Mutating a minibinder against a DUF370 domain-containing protein

The target was a DUF370 domain-containing protein from Bacillota.

Target sequence: MFLHLGGEIAVHSSEVIAILDIESTLKSKDSKAFLKICKEKGFIHKITNEEPRSFVITEKQEHLAKSGNRIRKLVIYYSPISAPTLQKRAAFIPE

Starting binder sequence: GKPLISKPIEVPAGPNAKATVLSIIRDGDIVTIFWKEEVINKKGKILTRYRHVDLEVEDDEEEELVELAPLLAKLTAQNWAQLQ

Predicted complex (target, then binder):
């Protein structure tokens, strides 16, 4: 089951940890600190050049090239779609 | 792996949520953050879940990841509480 985030990007619903509103997030000191660190570490993927309205925290399963082990990598998407809209869509997706 | 915290970090996440960073383990170029979330649903029942993510690191940037972990745990617990 896939959740579309805009810009032809979709994530599997099971990979979604959180869907958060950008404006309300920027009002919180802790949330600003979180995004600052994620931006500096390169964990954030911009979907479009449009102004982001939400960010979606995901855990992506990947294989490490060296060992082949599976990891649950933190990936954060900036989406032009609002958090309430994405949360509504996610609520209609069966687990 | 090398533990990056000596004890769990309890993180308040609002009136209906709490998170606990249980451990942060570095193994080579991978840091893994383990945390627990406890939320109260609309019926007043306490729900618990455990989560982890892996982060690729390049240098000795461990301090920033130790700062990140409680922020991540808080945000995910708050979000989960809103969905309950």
């Amino acid at each position: 089951m896939f959740l579309h985030l805009g810009g032809e990007i979709a994530v599997h619903s099971s990979e979604v940890i959180a869907i958060l509103d950008i404006e309300s997030t920027l009002k919180s000191k802790d949330s600003k600190a979180f995004l600052k660190i994620c931006k500096e570490k390169g964990f954030i993927h911009k979907i479009t050049n449009e102004e982001p309205r939400s960010f979606v925290i995901t855990e992506k399963q990947e294989h490490l090239a060296k060992s082949g082990n599976r990891i649950r990598k933190l990936v954060i998407y900036y989406s032009p779609i609002s958090a309430p809209t994405l949360q509504k869509r996610a609520a209609f997706i069966p687990e | 792996g090398k533990p990056l915290i000596s004890k769990p970090i309890e993180v308040p996440a609002g009136p209906n949520a709490k998170a606990t960073v249980l451990s942060i383990i570095r193994d080579g170029d991978i840091v893994t953050i383990f945390w627990k979330e406890e939320v109260i649903n609309k019926k007043g029942k306490i729900l618990t879940r455990y989560r982890h993510v892996d982060l690729e690191v390049e240098d000795d940037e461990e301090e920033e990841l130790v700062e990140l972990a409680p922020l991540l745990a808080k945000l995910t617990a708050q979000n989960w509480a809103q969905l309950q």

All structures and outcomes here were computed, and none was confirmed by experiment.

The first variant changed the binder's Asp54 to Asn, and the predicted verdict was weaker binding. In the binder's fourth strand, Asp54 had rested against target Ile71 and Arg72 and made backbone hydrogen bonds with target Arg72 and Leu74. Asn still touched Arg72 but traded that strand pairing for a backbone hydrogen bond to target Glu59, and its neighbours lost contacts too. Removing the charge seemed to unsettle the strand, despite the similar shape. The starting design was kept.

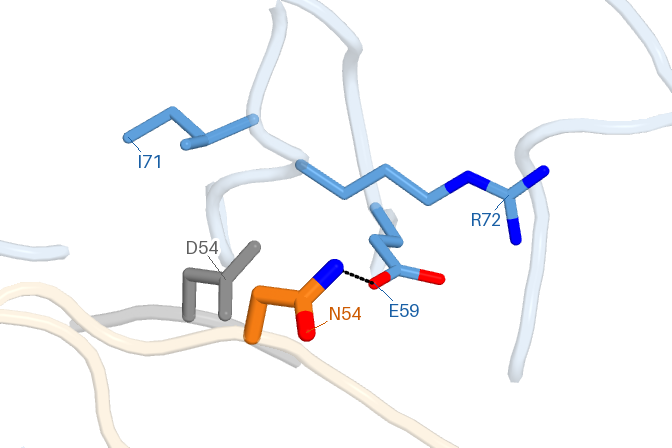
Binder Asp54 to Asn near target Glu59, Ile71 and Arg72, with the old side chain gray, the new one orange and target residues blue. In every panel, a dashed line is a polar contact in that particular model; the discussion ignores those that don't recur across predictions.

For the variant combining Leu71 to Phe and Leu72 to Gln, the result was a large loss in predicted binding. Both leucines sat in the binder's helix against target Phe34, with Leu71 also reaching target Asp30 and Ala33, and Leu72 target Ile57. The variant could not be placed reliably on the target. A polar Gln may have suited this greasy patch poorly, or Phe may have crowded it, but neither was tried alone. Both were dropped.

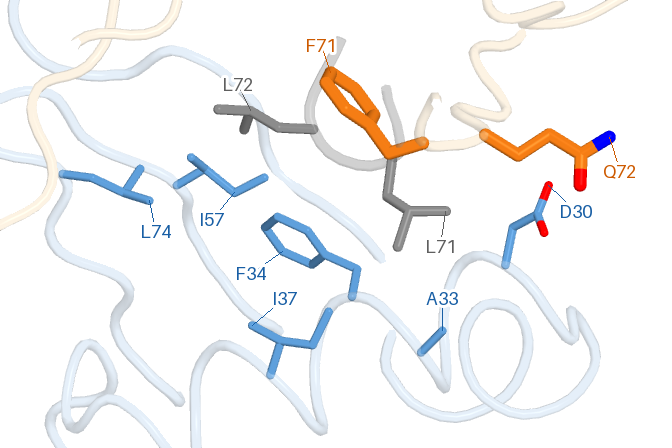
Binder Leu71 to Phe and Leu72 to Gln, overlaid on the earlier design's pose near target Asp30, Ala33, Phe34 and Ile57.

I'd call Asp54 to Arg a loser for predicted binding, again compared with the starting design. As with Asn, the pairing with target Arg72 and Leu74 gave way to a backbone hydrogen bond to target Glu59. The new positive charge also lay close to target Arg72, although repulsion could hardly be the whole story, since neutral Asn had also done worse.

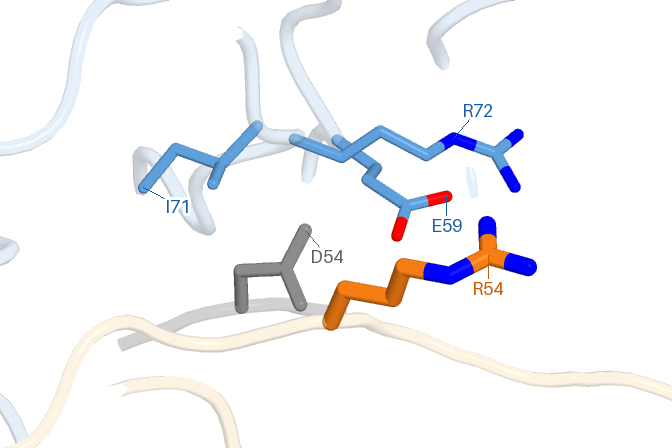
Binder Asp54 to Arg beside target Glu59, Ile71 and Arg72.

With His52 to Arg, the modelled interaction became far stronger than that of the starting design. His52, in the same binder strand, had leaned on target Arg72, whereas the new Arg only grazed target Glu59. Binder Glu67 picked up a contact with target Ile37, and binder Arg51 lost its salt bridge to target Glu59. These small shifts did not explain so large a gain. This variant became the best design so far.

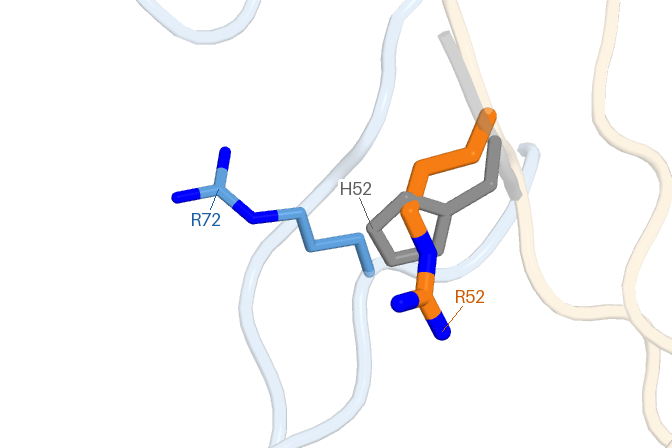
Binder His52 to Arg beside target Arg72.

As a result of Val53 to Ile, predicted affinity fell sharply. Binder Val53 had lain against target Leu74, and Ile kept that contact while also reaching target Glu59. Binder Arg51 regained its salt bridge, while binder Asn79 lost touch with target Leu20. Perhaps the paired strands had little room for an extra carbon, but the contacts gave no clear cause. Val53 stayed.

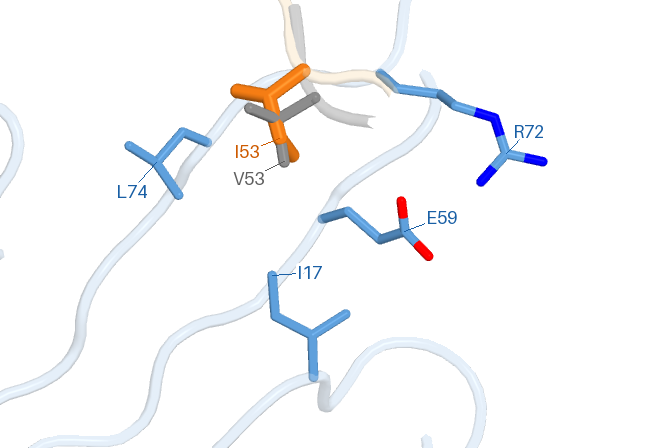
Binder Val53 to Ile among target Ile17, Glu59, Arg72 and Leu74.

The next variant paired Ile46 to Thr with Asn79 to His, and the verdict was about neutral for predicted binding. Binder position 46 had no lasting contact with the target in either form. In the binder's helix, His79 did what Asn had done, touching target Ala18 and Leu20 and hydrogen bonding to the backbone of target Ile19. One polar side chain apparently stood in for another, and neither mutation was carried forward.

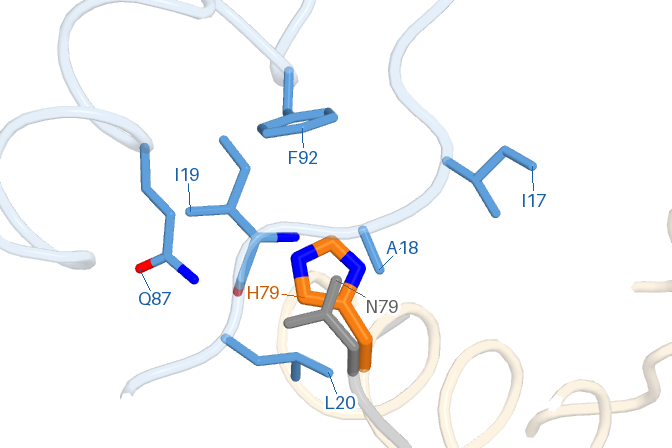
Binder Asn79 to His near target Ala18, Ile19, Leu20 and Phe92.

For Glu56 to Ile, the computed result was a gain in binding over the best design so far. Glu56, in the binder's fourth strand, had formed a salt bridge with target Lys73. Ile instead nestled against both that lysine and target Ile71. Lysine has a long hydrocarbon stem, and covering it may have been worth more than a charge pair competing with water. Elsewhere, binder Arg51 and Asp59 gained salt bridges to target Glu59 and Lys41, respectively. Ile56 was kept alongside Arg52.

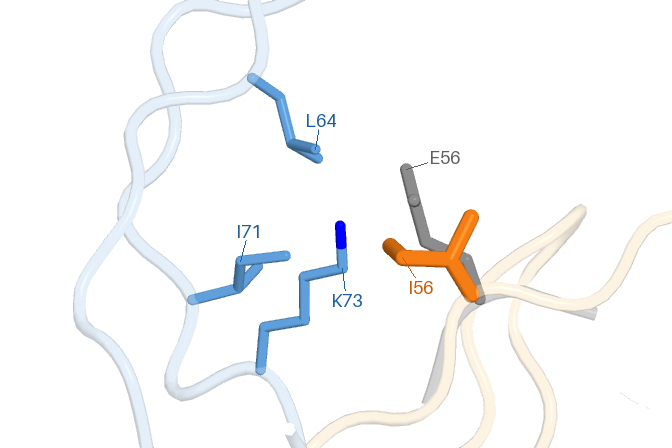
Binder Glu56 to Ile beside target Leu64, Ile71 and Lys73.

I'd count Asp54 to Gly as a loss for predicted binding. Gly preserved the backbone hydrogen bonds with target Arg72 and Leu74 but had no side chain to lay against target Ile71 and Arg72. This suggested that the Asp side chain contributed something beyond the backbone pairing, and glycine's flexibility may have added a cost. The mutation was discarded.

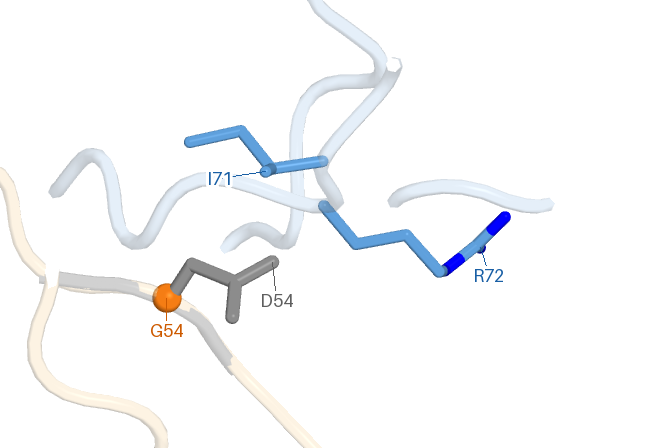
Binder Asp54 to Gly beside target Ile71 and Arg72.

With Arg52 to His and Leu68 to Met together, the modelled interaction kept roughly the strength of the best design so far. In this background, either residue at binder position 52 touched target Arg72. In the helix, Met retained leucine's contacts with target Phe34, Ile37 and Phe43 and added target Cys38. Met may have offset the return to His, or Arg52 may have mattered less by then, and the pair could not separate these readings. Arg52 and Leu68 stayed.

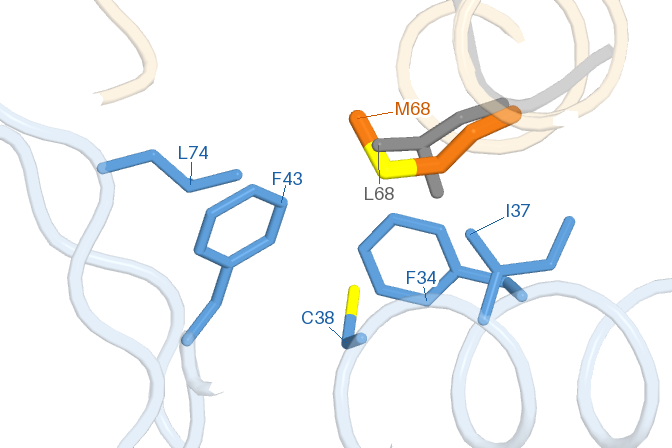
Binder Leu68 to Met among target Phe34, Ile37, Cys38 and Phe43.

As a result of Asp54 to Val, expected affinity dropped steeply. Val kept the strand pairing and still touched target Arg72, but lost the contact with target Ile71 and the additional hydrogen bond Asp had made to the backbone of target Arg72. Val generally favors strands, so the loss pointed toward a need for Asp's particular polar contacts. Asp54 remained.

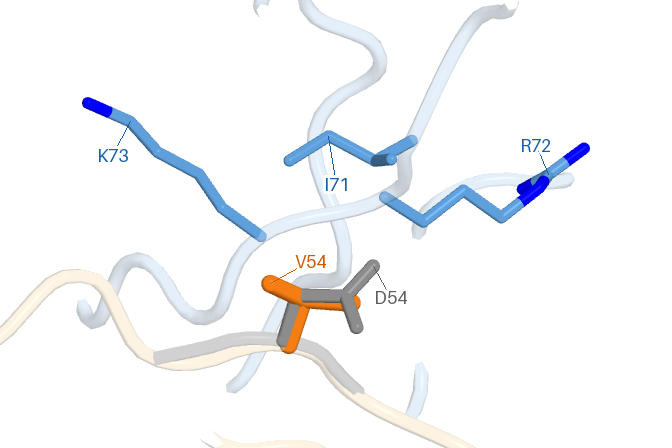
Binder Asp54 to Val beside target Ile71, Arg72 and Lys73.

Another variant changed Leu75 to Tyr, and it was predicted to destabilize binding. Leu75, in the binder's helix, had sat against target Ser31 and Phe34. Tyr touched target Leu20 and Phe34 and hydrogen bonded to Ser31. However, binder Leu71 lost target Ala33, and binder Asn79 moved its hydrogen bond from the backbone of target Ile19 to that of Ile17. The larger ring may have nudged the helix out of its preferred seat, and it was not kept.

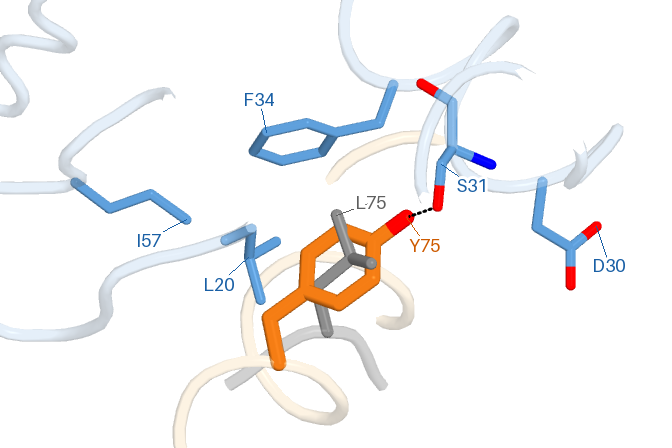
Binder Leu75 to Tyr near target Leu20, Ser31 and Phe34.

For Arg52 to Asn combined with Leu68 to Arg, the result was a large predicted loss relative to the best design so far. Binder Arg52 had touched target Arg72, and binder Leu68 had sat among target Phe34, Ile37 and Phe43. No trustworthy arrangement of the new complex emerged. Burying a charge among those hydrophobic residues was a plausible cause, though Asn52 could have shared the blame. Neither mutation went forward.

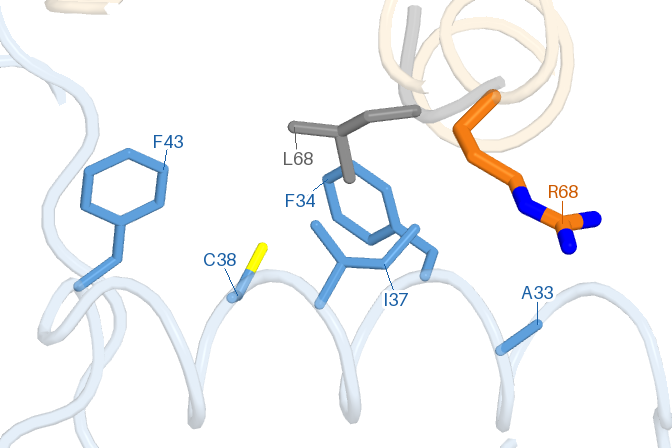
Binder Leu68 to Arg, overlaid on the earlier design's pose near target Phe34, Ile37 and Phe43.

I'd call the binder's Asp59 to Glu roughly neutral for predicted binding. This loop Asp had formed a salt bridge with target Lys41, while the longer Glu found no consistent partner. Binder Glu61 also exchanged its backbone hydrogen bond to that lysine for simple packing. The salt bridge therefore seemed dispensable, but with nothing gained, Asp59 stayed.

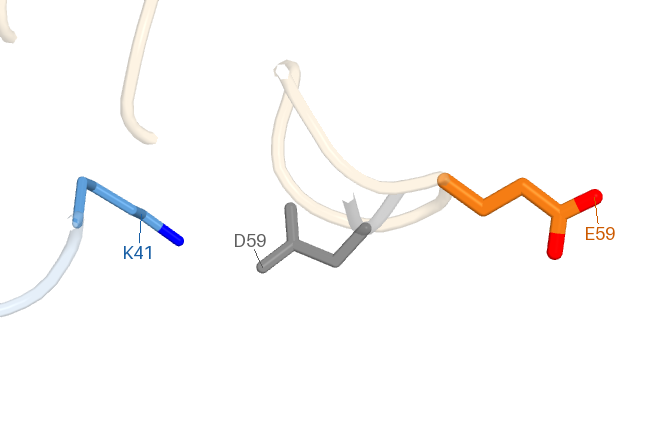
Binder Asp59 to Glu beside target Lys41.

With Asp54 to Lys, the modelled interaction became far weaker than that of the best design so far. The strand pairing and the contacts with target Ile71 and Arg72 disappeared, leaving Lys a backbone hydrogen bond to target Glu59. Binder Ile30, Arg51 and Val53 also lost their respective contacts with target Leu64, Glu59 and Leu74. As with Asn and Arg, replacing Asp appeared to disturb the surrounding strand, and the mutation was dropped.

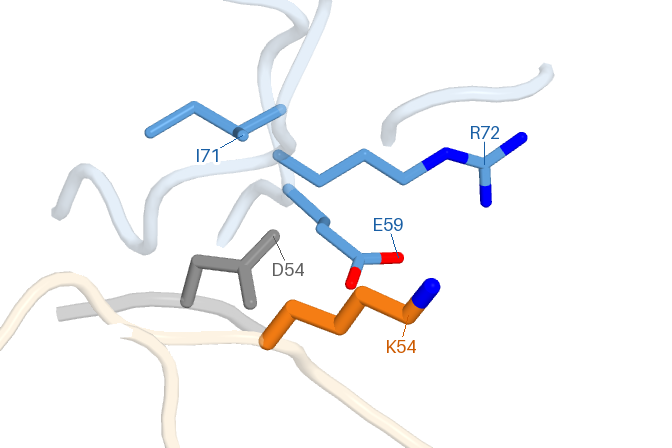
Binder Asp54 to Lys beside target Glu59, Ile71 and Arg72.

As a result of Glu67 to Lys and Asn79 to Phe, predicted affinity increased. Binder position 67 only brushed target Ile37 before and after. Further along the helix, Phe79 gave up Asn's hydrogen bond to the target backbone but spread across target Ile17, Ala18, Ile19, Leu20, Gln87 and Phe92. Binder Leu83 also reached target Phe92. An aromatic ring filling this mostly hydrophobic site was a plausible explanation, but neither mutation was tried alone, and the charge reversal could have contributed. Both were carried forward.

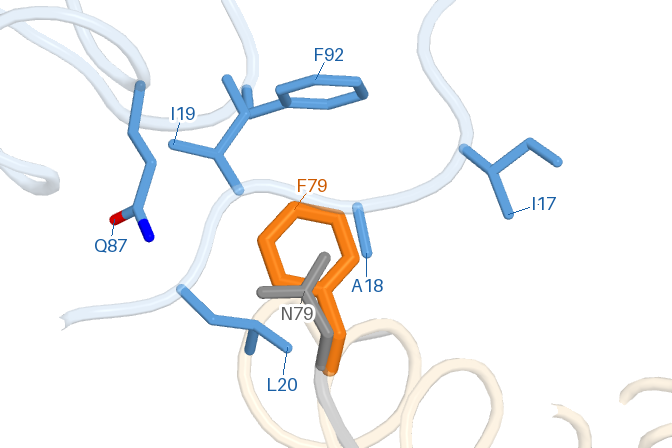
Binder Asn79 to Phe among target Ile17, Ala18, Ile19, Leu20, Gln87 and Phe92.

The next variant changed Glu64 to Tyr, and the predicted verdict was weaker binding. Glu64, in the binder's helix, had sat near the like charge of target Glu40. Tyr removed that apparent repulsion and lay against target Ile37 and Lys41. At the helix's other end, though, binder Phe79 lost target Leu20 and Phe92, and binder Leu83 also lost Phe92. Added bulk at one end may have shifted the other. Glu64 stayed.

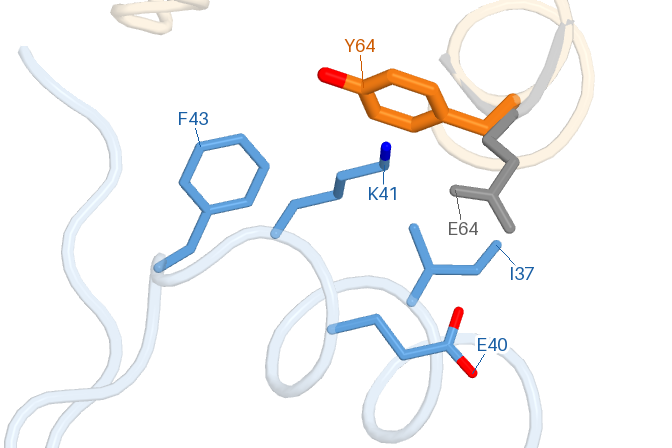
Binder Glu64 to Tyr near target Ile37, Glu40, Lys41 and Phe43.

The best design overall carried His52 to Arg, Glu56 to Ile, Glu67 to Lys and Asn79 to Phe. It was predicted to bind far better than the starting design, with a confidently modelled interface.

Final binder sequence: GKPLISKPIEVPAGPNAKATVLSIIRDGDIVTIFWKEEVINKKGKILTRYRRVDLIVEDDEEEELVKLAPLLAKLTAQFWAQLQ

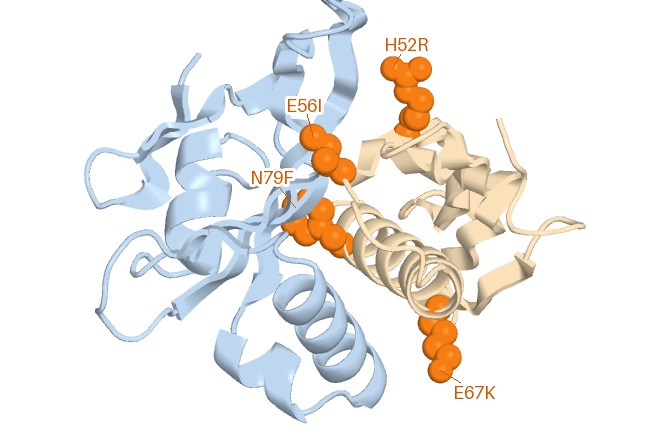
The whole final complex, with the target pale blue, the binder pale orange and the side chains that differ from the start as orange spheres.

Taken together, the predictions favored a binder that held this target with both a strand and a helix. The strand paired with the backbone of target Arg72 and Leu74, and did best with Asp at binder position 54, where Asn, Arg, Gly, Val and Lys all fared worse. Around it, the predictions preferred Val over Ile at 53, and hydrophobic Ile at 56 against target Ile71 and Lys73. Arg at binder position 52 gave a large predicted gain when introduced, though its reason stayed unclear.

On the helix, the predictions favored leucines at binder positions 68, 71, 72 and 75 around target Phe34. They also favored binder Phe79 in the site lined by target Ile17 through Leu20 and Phe92, at least when accompanied by binder Lys67. The changes to avoid were replacing binder Asp54, putting bulky Tyr at binder position 64 or 75 and, judging only from paired mutations, placing polar or charged side chains on the helix's hydrophobic face.